Student: The target is the PDZ domain of mouse afadin: IITVTLKKQNGMGLSIVAAKGAGQDKLGIYVKSVVKGGAADVDGRLAAGDQLLSVDGRSLVGLSQERAAELMTRTSSVVTLEVAKQG

The starting minibinder is: DNNESAEDRFSMIFIEAEEPDGLYALVYIKDGDRVYVLRLKVKKFDDELLGKLWNKGKSILRSSKTIEEVLRKIREGFLEIINQ

In silico complex, binder last:
């Protein structure tokens, strides 16, 4: 698990998807794609398949896609993510 | 950063959603305390399409003064890109 702090540029430059992992009862939020040249790409620590565990200290695990999207969207200009790298 | 202390007035995030009738790009847009969602049907939501939508959307968000202008321009501009 790593902690990534990004400054947004009208967003982090990510697309995400909600999915359940094998053996899990709760939805998780995963990076689907990283936009080349966006904040996340320039930072370089996020990749497709990584799980986003929390945003600004607020858990994304077990949330509906809509609730998680709102939390991710409502963040201010500097965003701190806890990330489970997929390996 | 040339956007020093400034927060972005609008921001957006993309979500890929599979639904029974097809694949959608969901565009969540922040305006202050409010969140708005556009659902746009796509044939595929790959890295190429994402890049085009991101670049167009960023330009719109930076040049627009109201949420109404943002929502109109994003819908029109994104549909134009999607239907190419």
């Amino acid at each position: 698990i790593i902690t990534v702090t990004l400054k947004k540029q009208n967003g982090m430059g990510l697309s995400i998807v909600a999915a359940k992992g094998a053996g899990q009862d709760k939805l998780g939020i995963y990076v689907k794609s990283v936009v080349k040249g966006g904040a996340a790409d320039v930072d370089g620590r996020l990749a497709a398949g990584d799980q986003l565990l929390s945003v600004d200290g607020r858990s994304l695990v077990g949330l509906s896609q809509e609730r998680a999207a709102e939390l991710m969207t409502r963040t201010s200009s500097v965003v701190t993510l806890e990330v489970a790298k997929q390996g | 950063d040339n956007n020093e202390s400034a927060e972005d007035r609008f921001s957006m995030i993309f979500i890929e959603a599979e639904e029974p009738d097809g694949l959608y790009a969901l565009v969540y847009i922040k305006d202050g305390d409010r969140v708005y969602v556009l659902r746009l049907k796509v044939k595929k939501f790959d890295d190429e399409l994402l890049g085009k939508l991101w670049n167009k959307g960023k330009s719109i968000l930076r040049s627009s003064k109201t949420i109404e202008e943002v929502l109109r321009k994003i819908r029109e501009g994104f549909l134009e890109i999607i239907n190419q």

Where do they meet?

Tutor: Every structure and outcome here is a computed prediction, with nothing measured experimentally. The binder's first strand pairs with the target strand carrying Ser15 and Ile16, and its sheet leans on the target helix around Ala69, Met72 and Thr73. Its second helix covers the target's Val35 and the loop around Asn10. Each trial is compared with the reference, the best design so far.

Student: The first trial combines Tyr28Phe and Lys58Arg. Tyr28, on the binder's second strand, rests on target Ala69 and Thr73; Lys58, on its second helix, grazes target Gln9 and Asn10. Would the pair be expected to raise or lower binding?

Tutor: Neither, most likely, so the reference stays. Phe28 keeps both contacts and adds target Glu66, suggesting the hydroxyl is dispensable. Arg58 hydrogen-bonds to target Asn10 and the Gln9 backbone, while binder Arg62 stops packing against Asn10.

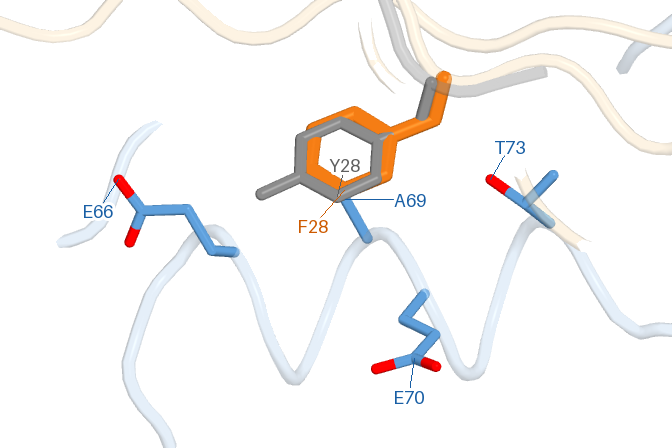
Tyr28Phe beside target Glu66, Ala69, Glu70 and Thr73, with the old side chain gray, the new one orange and target residues blue. Dashes in these pictures mark polar contacts in a single prediction; the description keeps to bonds found in a majority of the models.

Student: In the binder's first strand, Phe14 touches target Ser15, Glu16 forms a salt bridge with target Lys32, and both pair with the target's Ile16 backbone. Does predicted binding get worse or better with Phe14Ile and Glu16Pro?

Tutor: Far worse, most likely, and no reliable complex emerges. Proline lacks both the charge and a backbone amide hydrogen, so it may disrupt the pairing, though this trial doesn't isolate it.

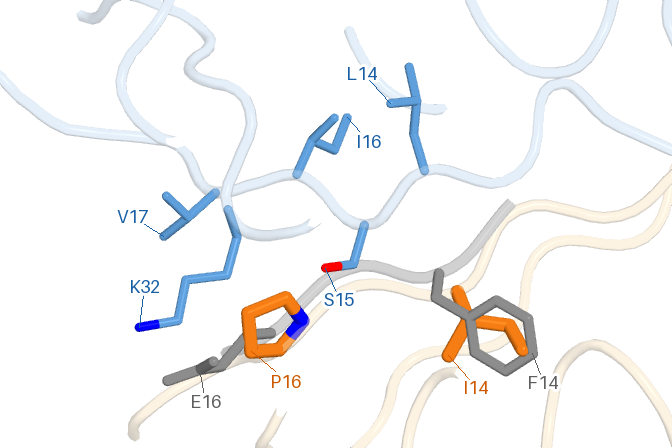
Glu16Pro and Phe14Ile, laid onto the reference pose, near target Ser15, Ile16 and Lys32.

Student: What's the verdict on Ser11Gln with Asp33Tyr? Binder Ser11, in the first strand, hydrogen-bonds to target Lys8 and touches Asn10; binder Asp33, in a loop, bonds through its backbone to target Arg74.

Tutor: Indifferent: no real predicted change, and neither is kept. Gln11 trades Lys8 for the target's Asn10 and Gly11 backbones, Tyr33 retains the backbone bond, and binder Tyr28 and Val35 lose target Thr73. Gains and losses may cancel.

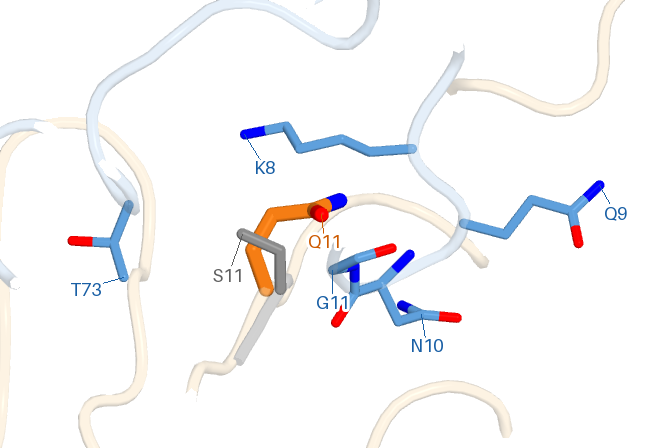
Ser11Gln with target Lys8, Gln9, Asn10 and Gly11.

Student: Trp54, on the binder's second helix, lies against target Asn10, Gly11, Gly13 and Val35. Is Trp54Thr predicted to compromise recognition?

Tutor: Yes, predicted recognition suffers badly, and the binder can't be placed with confidence. Glycines leave backbone exposed for a broad ring to cover, and threonine is probably too small for that.

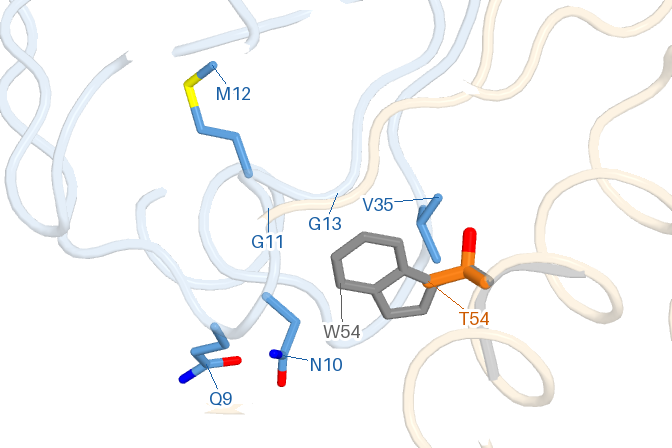
Trp54Thr, laid onto the reference pose, near target Asn10, Gly11, Gly13 and Val35.

Student: Phe10, in a binder loop, hydrogen-bonds through its backbone to target Asn10. Would you expect Phe10Val to loosen the hold?

Tutor: Yes, the modelled hold loosens greatly, with no dependable pose. The contacts don't explain this, since valine offers the same backbone groups; perhaps its branching disfavors the loop's shape.

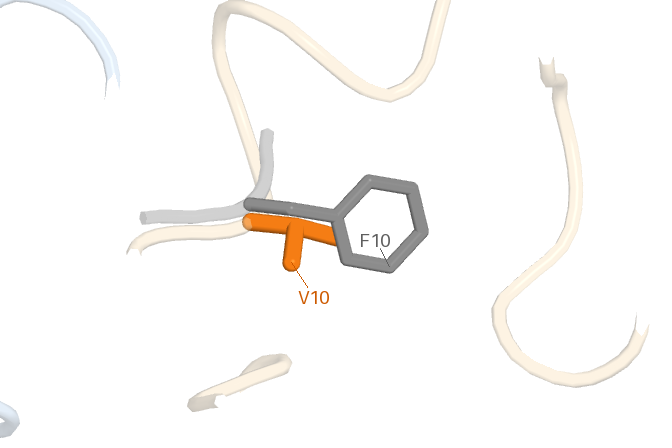
Phe10Val, with no target residue close enough to be drawn.

Student: Are Lys30His and Trp54Met expected to make this a weaker binder? Lys30, on its second strand, meets target Thr73 and Arg74, while Trp54 covers the target's glycines and Val35.

Tutor: Yes, much weaker in the prediction, with the placement uncertain. Methionine lacks the ring's flat face and histidine lacks lysine's reach, so either could contribute.

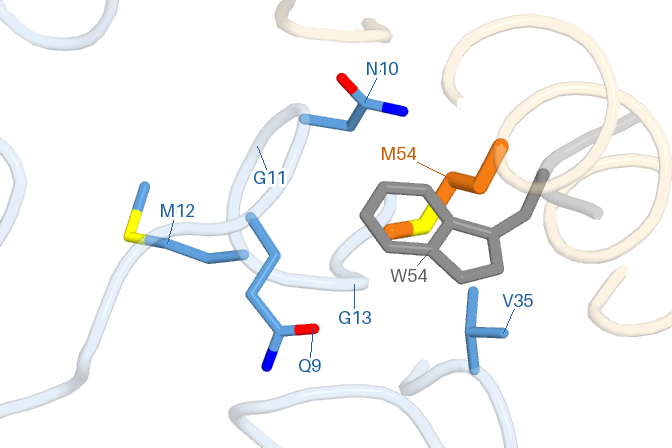
Trp54Met beside target Asn10, Gly11, Gly13 and Val35.

Student: Arg62, on the binder's second helix, touches and hydrogen-bonds to target Asn10. Would Arg62His be expected to raise or lower binding?

Tutor: Lower it, most likely. No trustworthy contacts emerge, but histidine may be too short and rigid to reach that asparagine.

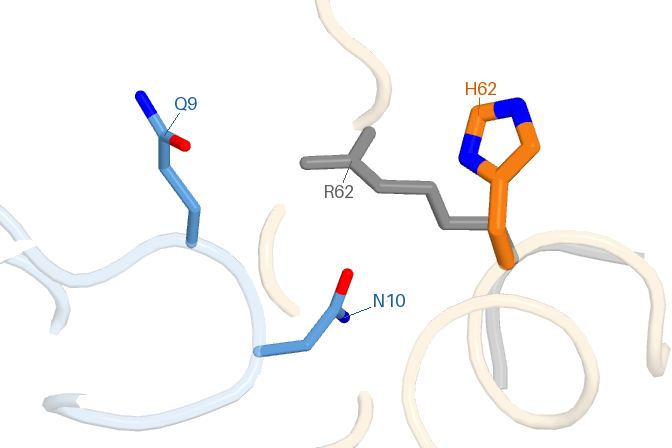
Arg62His near target Gln9 and Asn10.

Student: Ile13, in the binder's first strand, nestles against target Ile16 and Met72. Is modelled binding worse or better with Ile13Trp?

Tutor: Far worse, most likely, without a convincing bound arrangement. This hydrophobic groove between strand and helix probably can't accommodate such a bulky, rigid ring.

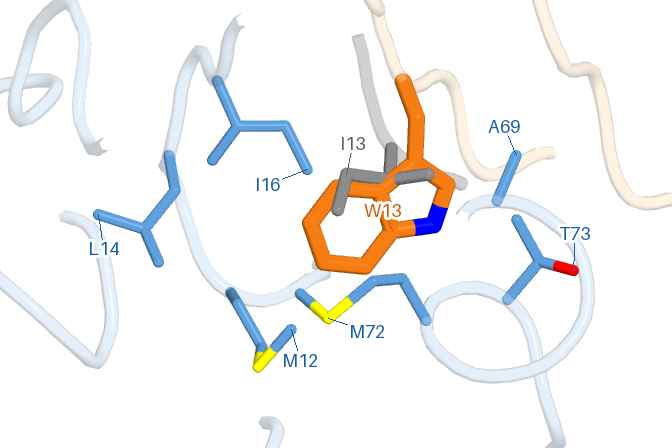
Ile13Trp among target Leu14, Ile16, Ala69 and Met72.

Student: Asp8, in the binder's first helix, touches target Gln9 and bonds to the Asn10 backbone. Ile15, in its first strand, contacts target Ile16, Gln65 and Ala69. What's the verdict on Asp8Phe with Ile15His?

Tutor: Unfavorable: much weaker predicted binding, and an unresolved pose. Polar histidine may suit that largely hydrophobic patch poorly, though Phe8 could share the blame.

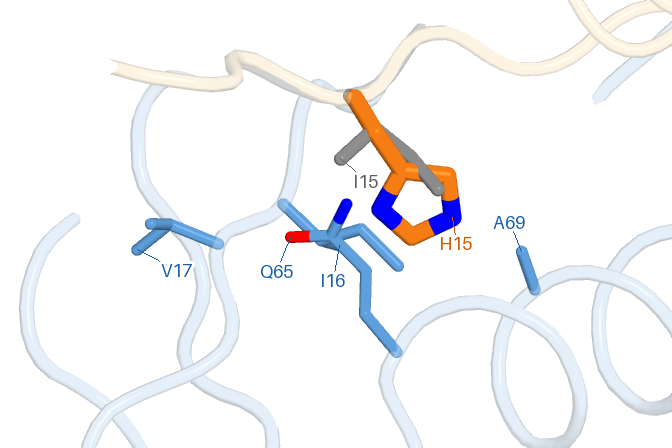
Ile15His, laid onto the reference pose, near target Ile16, Gln65 and Ala69.

Student: Is Phe14Ile with Gly32Arg expected to compromise recognition? Binder Phe14 lies along target Ser15 and Ile16, while Gly32, in a binder loop, has no lasting target contact.

Tutor: Yes, severely, according to the prediction, which gives no reliable complex. The loop may need glycine's backbone freedom, but the two mutations aren't separated here.

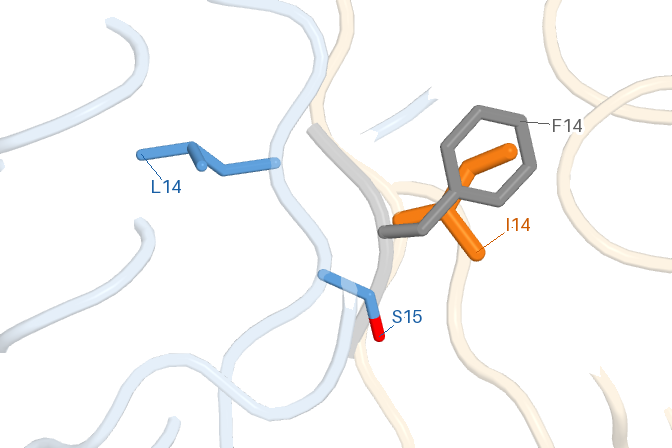
Phe14Ile beside target Leu14 and Ser15.

Student: Would you expect Phe14Leu with Trp54Gly to loosen the hold? They replace the binder's rings over target Ser15 and over target Gly11 and Gly13.

Tutor: Yes, the expected hold is far looser, with no settled pose. Glycine removes the side chain and can destabilize a helix. That fits the other Trp54 replacements, although leucine's share is unknown.

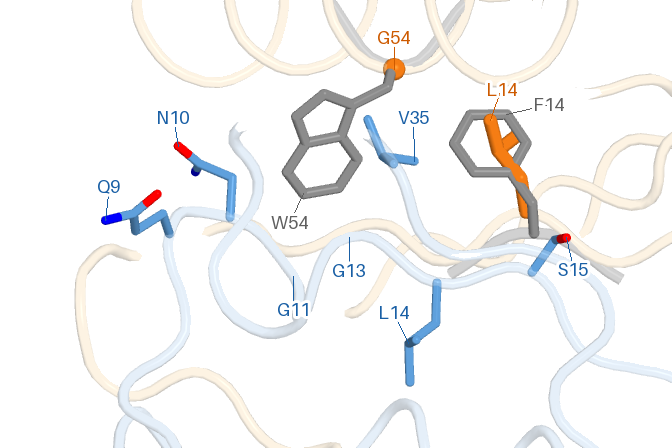
Trp54Gly and Phe14Leu, laid onto the reference pose, near target Gly11, Gly13, Ser15 and Val35.

Student: Are Ile13Met and Lys58Arg predicted to make a weaker binder? Its Ile13 touches target Ile16 and Met72, and its Lys58 only brushes target Gln9 and Asn10.

Tutor: Not weaker; predicted stronger, in fact, and this becomes the reference. Met13 keeps both partners, while Arg58 lies against target Gln9 and bonds to its backbone. Binder Arg62 again loses its packing on Asn10. Flexible methionine may fill the groove better, given that Lys58Arg brings no net gain alongside Tyr28Phe, but neither is tested alone.

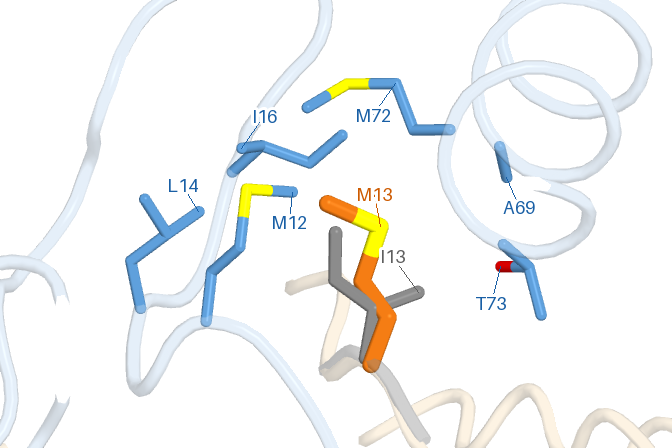
Ile13Met among target Leu14, Ile16, Ala69 and Met72.

Student: Gly51, in the binder's second helix, scarcely reaches target Val35. Would Gly51Gln be expected to raise or lower binding?

Tutor: Raise it, most likely, so it joins the reference. Gln51 rests against target Lys36 and hydrogen-bonds to its backbone, though binder Glu16 loses its packing on target Lys32. Glutamine plausibly bridges a gap while also steadying the helix.

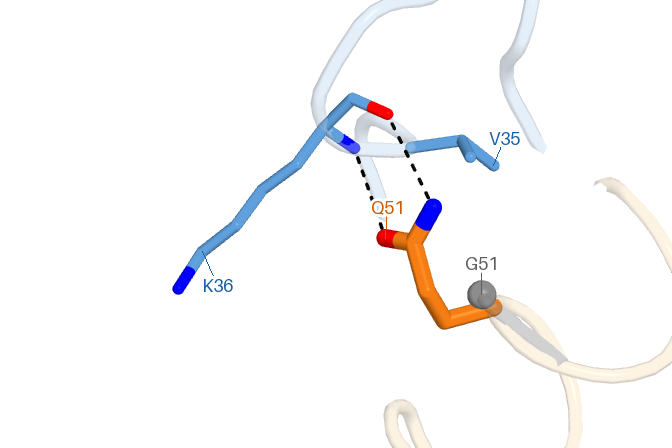
Gly51Gln beside target Val35 and Lys36.

Student: Binder Tyr28 now spans target Ala69, Glu70 and Thr73. Does computed binding get worse or better with Tyr28Leu?

Tutor: Far worse, most likely. Leu28 reaches only Ala69, and binder Ser11 loses its bond to target Lys8, although backbone pairing with target Ile16 returns. An aromatic ring seems necessary to cover neighboring turns of the target helix.

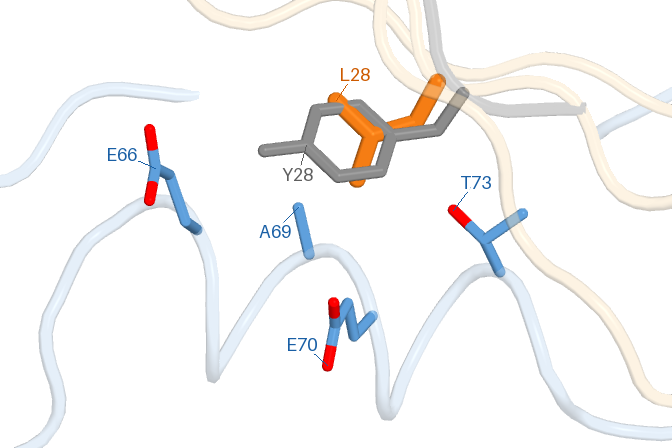
Tyr28Leu facing target Glu66, Ala69, Glu70 and Thr73.

Student: On the binder's second helix, Asp47 hydrogen-bonds to target Ser33, while Arg58 bonds to the target's Gln9 backbone and touches Gln9 and Asn10. What's the verdict on Asp47Gln with Arg58Asn?

Tutor: Unfavorable: weaker predicted binding. Gln47 touches Ser33 and bonds to the target's Val34 backbone, and Asn58 bonds to Asn10. However, binder Asp8 and Phe10 lose their own bonds to Asn10, so the new contacts may displace a better network.

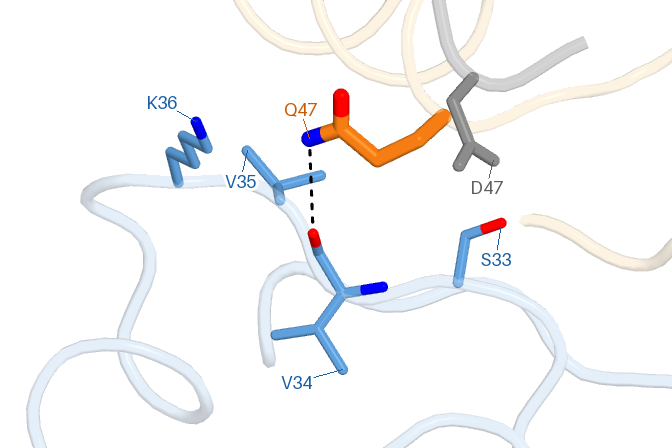
Asp47Gln near target Ser33, Val34, Val35 and Lys36.

Student: Binder Asp8 touches target Asn10 and bonds to its backbone, and the backbone of binder Phe14 now bonds to target Ser15. Is Asp8Asn with Phe14Ile expected to compromise recognition?

Tutor: No, predicted recognition improves greatly, and both enter the reference. Asn8 only skims Asn10, and Ile14 keeps the Ser15 bond. Target Asn10 gains a bond from the binder's Glu7 backbone and packing from binder Arg62. Binder Phe45 trades a backbone bond to target Lys32 for packing, and binder Ile15 loses target Ile16.

These shifts don't clearly explain so large a gain. Isoleucine suits strands, and its earlier poor showings may reflect the accompanying Pro16 and Arg32 or the different reference, but neither mutation earns sole credit.

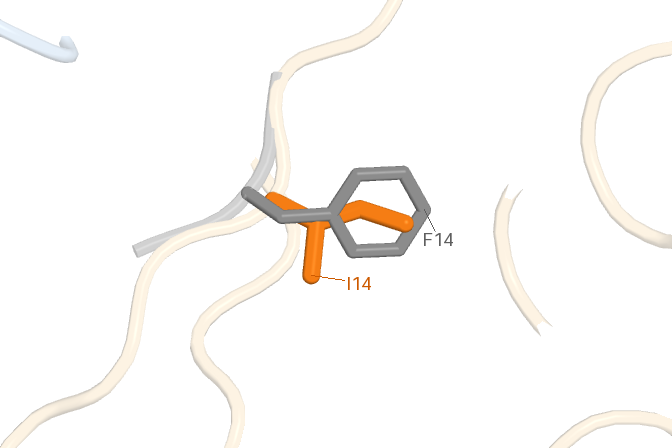
Phe14Ile, with no target residue near enough to appear.

Student: Met12, in the binder's first strand, pairs backbones with target Asn10, and binder Tyr28 covers target Ala69, Glu70 and Thr73. Would you expect Met12Tyr with Tyr28Met to loosen the hold?

Tutor: Yes, the computed hold loosens sharply, leaving no credible pose, so the reference stands. Losing the ring at 28 would fit the leucine result, though Tyr12 may also interfere.

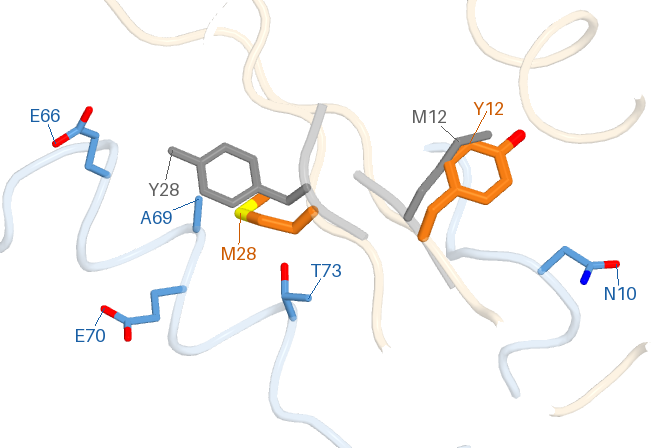
Tyr28Met and Met12Tyr with target Asn10, Ala69, Glu70 and Thr73.

Student: Which design ranks best overall?

Tutor: The one carrying Asp8Asn, Ile13Met, Phe14Ile, Gly51Gln and Lys58Arg. Its interface is confidently modelled, and its predicted binding is far better than the starting design's.

Its sequence is: DNNESAENRFSMMIIEAEEPDGLYALVYIKDGDRVYVLRLKVKKFDDELLQKLWNKGRSILRSSKTIEEVLRKIREGFLEIINQ

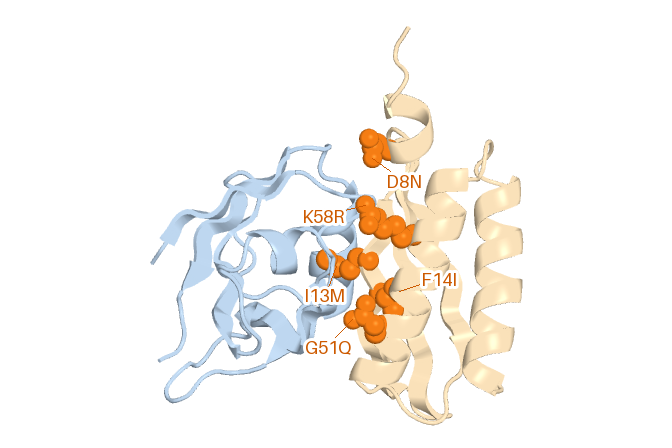
The whole final complex, with the target pale blue, the binder pale orange and side chains that differ from the start as orange spheres.

Student: What does this target want from a binder?

Tutor: The predictions favor a strand in the groove with moderately sized hydrophobic side chains: binder Met13 against target Ile16, Ala69 and Met72, and binder Ile15 against the target helix. Between them, position 14 contacts through its backbone and need not be aromatic, while binder Glu16 offers a negative charge to target Lys32.

They also favor a ring on each flank: binder Trp54 over target Gly11, Gly13 and Val35, and tyrosine, or probably phenylalanine, at binder position 28 across the target helix. Long polar side chains complete the interface, with binder Gln51 reaching the target's Lys36 backbone, and binder Arg58 and Arg62 engaging target Gln9 and Asn10.

Single mutations argue against shrinking the binder's Trp54, Tyr28, Phe10 or Arg62, and against tryptophan at 13. Proline at 16, histidine at 15 and arginine at 32 also look best avoided, though those predictions come only from paired mutations.